# Tuning a nanobody against a putative pre-16S rRNA nuclease

The target, a putative pre-16S rRNA nuclease from Chloroflexota: MEAIVKYLGLDIGDKRVGVACGDAEVRIATPLQVIARGTIEQDARALAQIAREYDAAHLIVGLPRNMDGTQGAQANAVIAYAQNIARALDLPLTLWDERLTTVEATRRTHETGARGKKSRRNLDAIAAAVILQDFLDSQLGQATEDTGDTEGVGKDEAFFAS

The starting binder, a nanobody: QVQLQESGGGLVQAGGSLRLSCAASGRTGSLNTIGWFRQAPGKEREFVTAINLIVDSTNYADSVKGRFTISRDNAKNTAYLQMNSLKPEDTAVYYCAGSDIFLALRSKDFDYWGQGTQVTVSS

The site centres on the target strand L93–W96, flanked by helical residues including I79, Q83, F135 and Q139. All three of the binder's CDR loops reach it. Numbering runs sequentially along each chain and follows no antibody scheme.

All structures and binding effects here are computed, not measured. Each mutant is built from and compared with the reference, the best design so far.

## The loops facing the target strand

What does F102V do in the binder's CDR3?

Result: The calculation strongly disfavors it. Binder F102 rests against target Q83, L93 and L95, and its backbone hydrogen bonds to that of L93. The mutant cannot be placed reliably, perhaps because valine is too small to cover this surface.

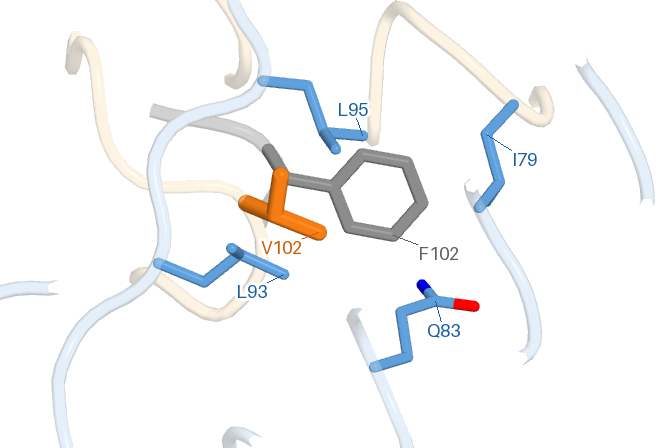
F102V beside target I79, Q83, L93 and L95, with the old side chain gray, the new one orange and target residues blue. The close-ups each come from a single predicted structure, whose polar contacts are dashed; the text follows the consensus of the predictions, so the two can differ.

What about F102T, together with G29V in CDR1?

Result: This pair is also strongly disfavored. Binder G29 only grazes target W96 in the reference, and the mutant has no dependable pose. Losing the F102 ring could be enough to explain this, although G29V may contribute.

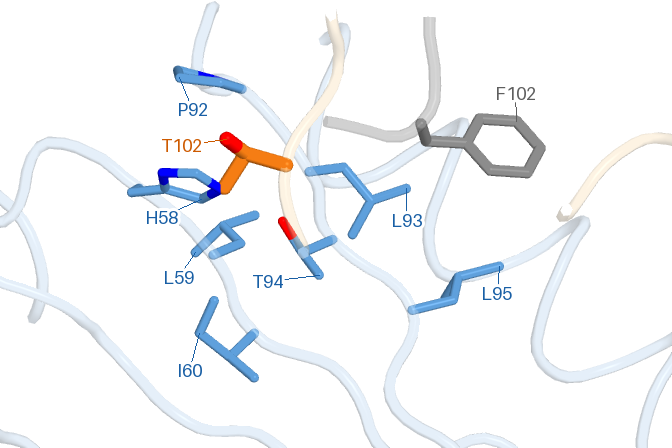
F102T laid onto the reference pose, near target P92, L93, T94 and L95.

How does I54T fare in CDR2?

Result: It is heavily disfavored by the calculation. Binder I54 lies against target I79 and L95, whereas the mutant finds no convincing placement. A smaller, polar side chain probably suits these hydrophobic neighbours poorly.

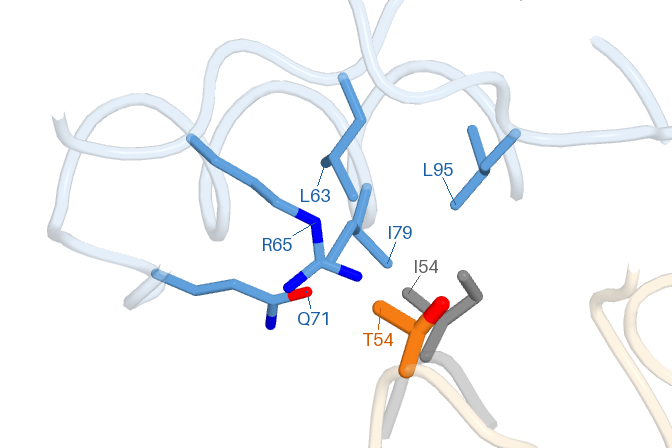
I54T laid onto the reference pose, near target L63, Q71, I79 and L95.

What follows from I101V in CDR3?

Result: The calculation is indifferent, so the reference stays. Valine keeps isoleucine's contact with target P92, suggesting that the extra carbon is dispensable. Elsewhere, binder R27 picks up a contact with target Q142.

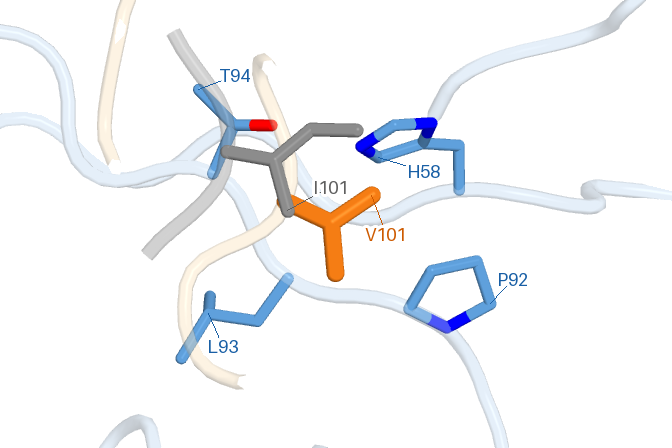
I101V beside target H58, P92, L93 and T94.

How does the interface respond to F102P?

Result: Proline is strongly disfavored, and no reliable pose emerges. It lacks both the aromatic ring that covers target Q83, L93 and L95 and a backbone NH, so packing and strand pairing may both suffer.

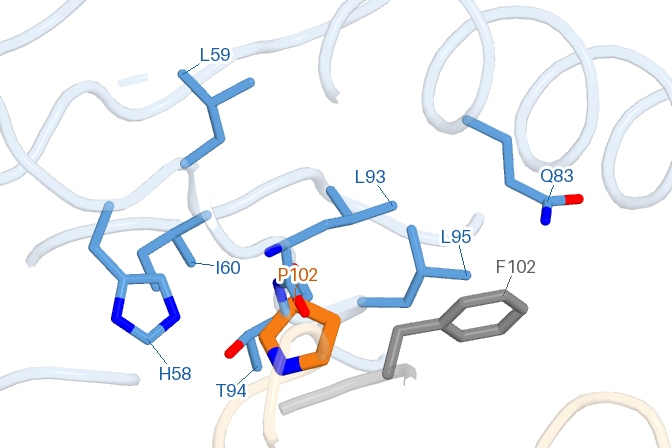
F102P laid onto the reference pose, near target Q83, L93, T94 and L95.

## CDR3 near target W96

What happens when CDR3 takes both D100L and D111A?

Result: The calculation favors this mutant, which becomes the reference. Binder D100 touches target F135 and hydrogen bonds to Q139. L100 instead leans on target W96, keeping the backbone hydrogen bond to T94. Binder A111 brushes target Q142, where D111 has no steady partner. The pose shifts, and binder N32 stops packing against target T94. Hydrophobic contact or the removal of negative charge may help, but neither mutation can be credited alone.

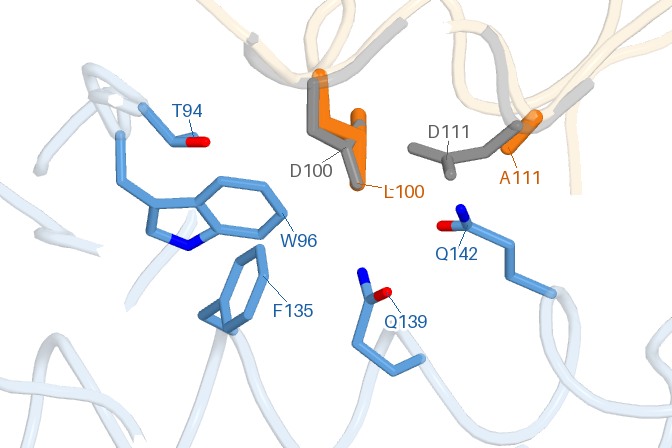
D100L and D111A with target T94, W96, F135, Q139 and Q142.

## The strand and its flanks

Where does L53F in CDR2, paired with F102D, lead?

Result: The pair is disfavored by a wide margin. Binder D102 retains the packing and backbone bond with target L93 and hydrogen bonds to Q83, but gives up the ring's contacts with I79 and L95. Binder F53 loses leucine's faint touch on target R65, and in the shifted pose binder I54 loses a backbone bond to target Q71. Alongside the other F102 replacements, this suggests that hydrogen bonds cannot stand in for broad hydrophobic coverage.

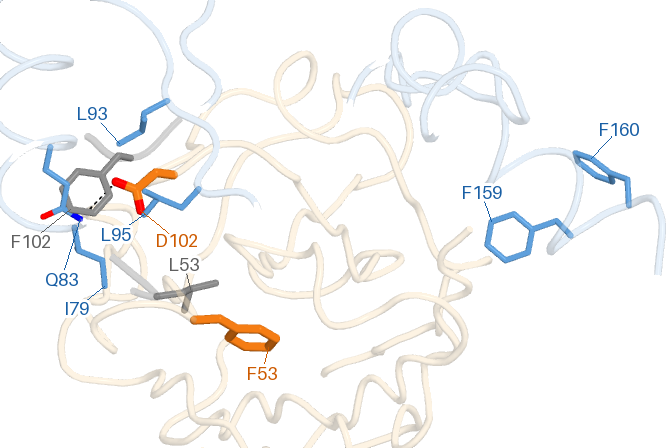
F102D and L53F with target I79, Q83, L93, L95, F159 and F160.

What comes of lengthening two side chains, with N32Q in CDR1 and V55L in CDR2?

Result: The calculation disfavors the combination. Binder Q32 keeps the hydrogen bond to the target L95 backbone and adds packing against T94 and L95, while binder L55 meets target I79 more fully. The pose shifts, letting binder T28 and N77 bond to the backbones of target E157 and F159. However, binder I54 loses target L63, Q71 and I79, which may outweigh those gains.

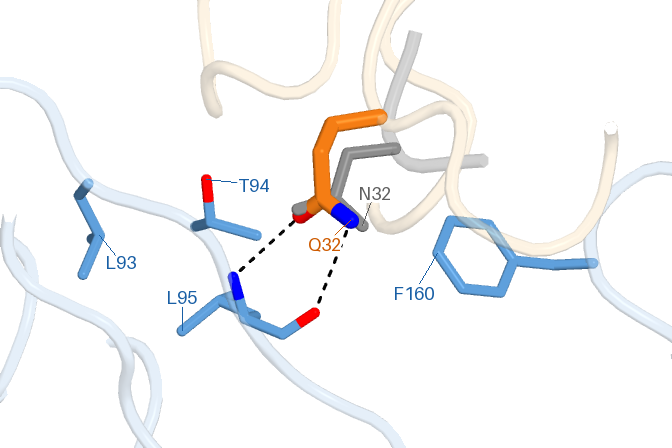
N32Q beside target L93, T94, L95 and F160.

How do the charged replacements L53E and L100R fare together?

Result: They are strongly disfavored. Binder E53 grazes target R65 just as leucine does. Binder R100 keeps the contacts with target T94 and W96 and adds a hydrogen bond to S138. The pose moves, but the contacts do not explain the penalty.

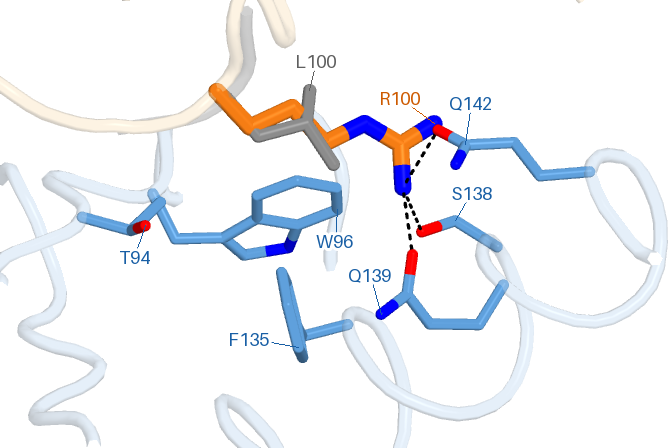
L100R with target T94, W96, F135 and S138.

What if I54V is combined with I101L?

Result: The calculation has no clear preference, and the reference stands. Binder V54 loses target L63 but holds I79, L95 and the backbone bond to Q71. Binder L101 trades packing against target H58 for light touches there and along P92–T94. Valine resembles threonine in size, so the earlier I54T penalty probably reflects polarity.

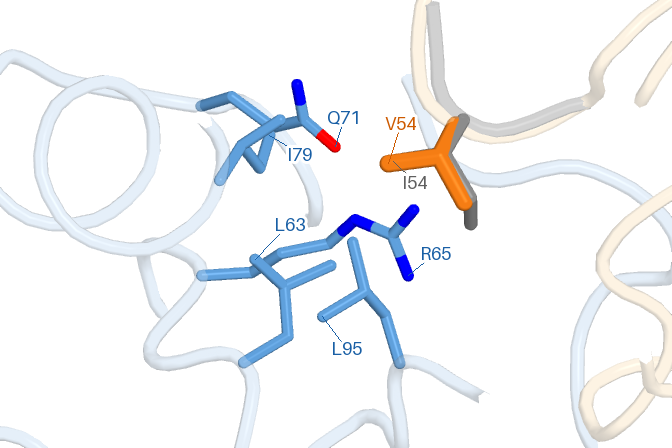
I54V beside target L63, Q71, I79 and L95.

## CDR1 and the target's C-terminal segment

Does T28I in CDR1 change the picture?

Result: It is neither favored nor disfavored, and is not kept. Binder T28 has no steady partner, while I28 settles against target A158 and F159. An added contact need not improve predicted binding.

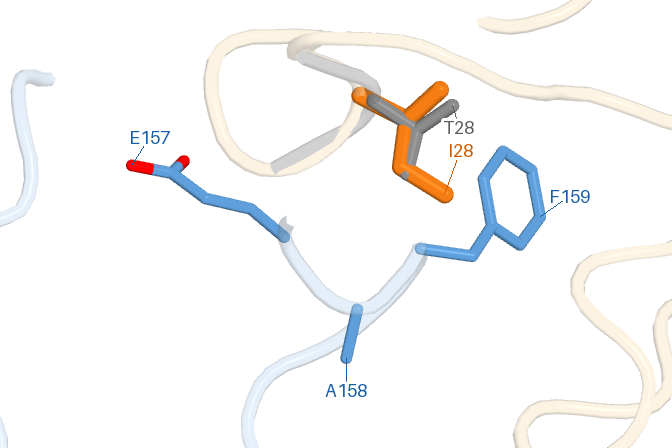
T28I beside target E157, A158 and F159.

And if T28I comes with I101T?

Result: This mutant is disfavored by the calculation. Binder I28 makes the same contacts as before, but T101 only skims target H58 and P92–T94. Since T28I alone is neutral, I101T is the likely cause. Valine and leucine appear tolerated at 101, which points to a preference for nonpolar side chains.

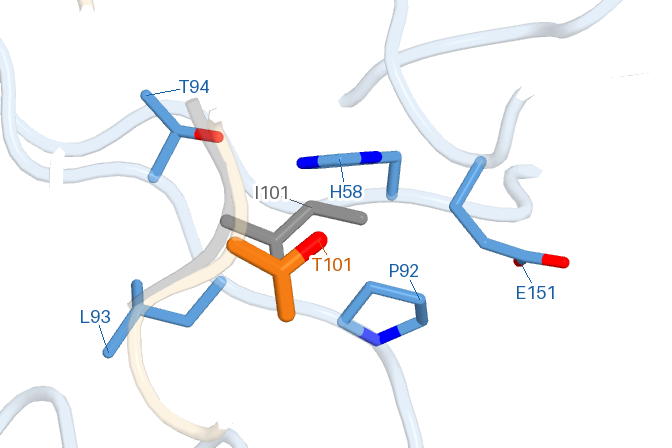
I101T beside target H58, P92, L93 and T94.

What is the effect of I34M in CDR1 with S57T in CDR2?

Result: The pair is favored and carried into the new reference. Neither position touches the target steadily before or after, so the contacts leave the gain unexplained.

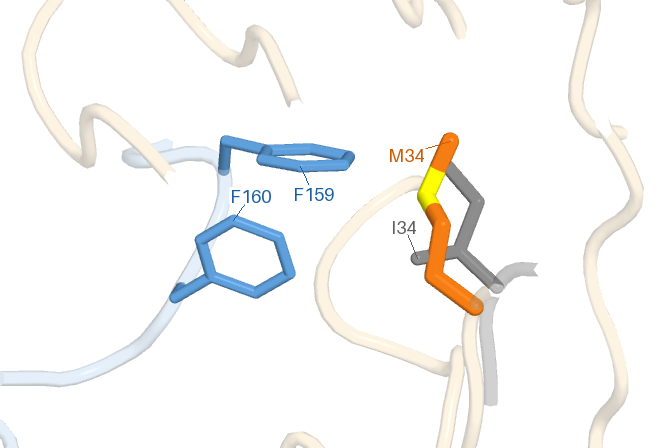
I34M with target F159 and F160.

## CDR3 on either side of F102

What does L103N do in CDR3?

Result: The calculation favors it, and it joins the reference. Binder L103 has no lasting target contact, and N103 only brushes target Q83. A polar residue may suit this edge better, though so faint a contact is thin evidence.

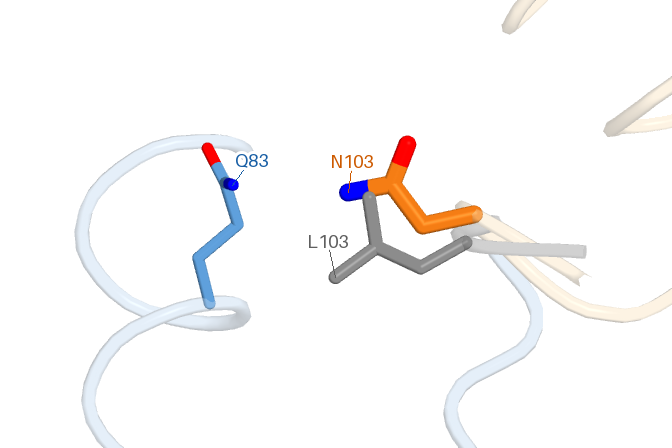
L103N beside target Q83.

How does D56S in CDR2 fare with L100S?

Result: The mutant is strongly disfavored. Binder position 56 has no steady contact either way, and S100, like L100 in this reference, makes only the backbone bond to target T94. Yet the pose shifts and binder F102 loses target I79. Leucine may help seat the loop, although a role for D56S cannot be excluded.

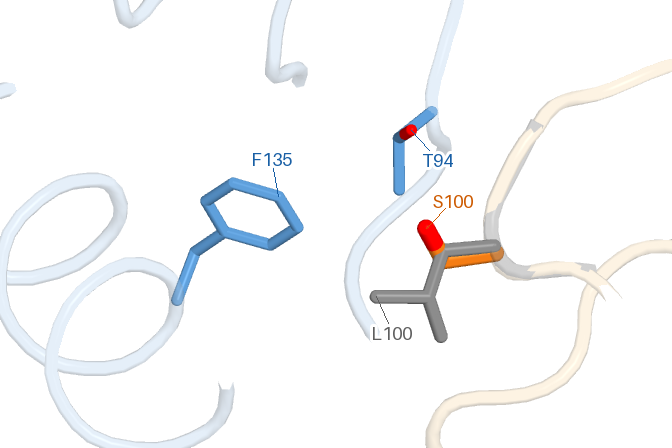
L100S near target T94 and F135, with the reference binder laid onto the mutant's pose.

## The whole interface

The best design carries I34M, S57T, D100L, L103N and D111A, and the calculation strongly favors it over the start. In its confidently predicted complex, target F159 and F160 are also enclosed by binder residues, including L31, M34 and L53 from the loops and A24, R72, N74 and N77 from the framework.

Its sequence: QVQLQESGGGLVQAGGSLRLSCAASGRTGSLNTMGWFRQAPGKEREFVTAINLIVDTTNYADSVKGRFTISRDNAKNTAYLQMNSLKPEDTAVYYCAGSLIFNALRSKDFAYWGQGTQVTVSS

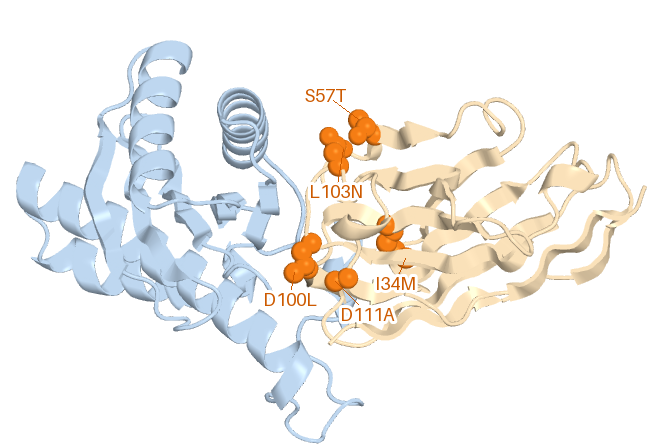
The final complex, with the target pale blue, the binder pale orange and side chains that differ from the start as orange spheres.

The predictions favor a binder that hydrogen bonds along target L93–L95, through N32 and the backbones of positions 100 and 102, and covers the neighbouring hydrophobic surface. For that coverage they prefer phenylalanine at binder 102 and isoleucine or valine at 54, both facing target I79 and L95, with an aliphatic residue at binder 101. They also favor asparagine at 103 and, on the evidence of paired mutations only, L100 with A111 and M34 with T57.

They argue against small or charged residues at 102, threonine at 54 or 101 and, less certainly, polar or charged residues at 100. Extra contacts at the rim appear to be a poor trade when they draw binder I54 away from its hydrophobic patch.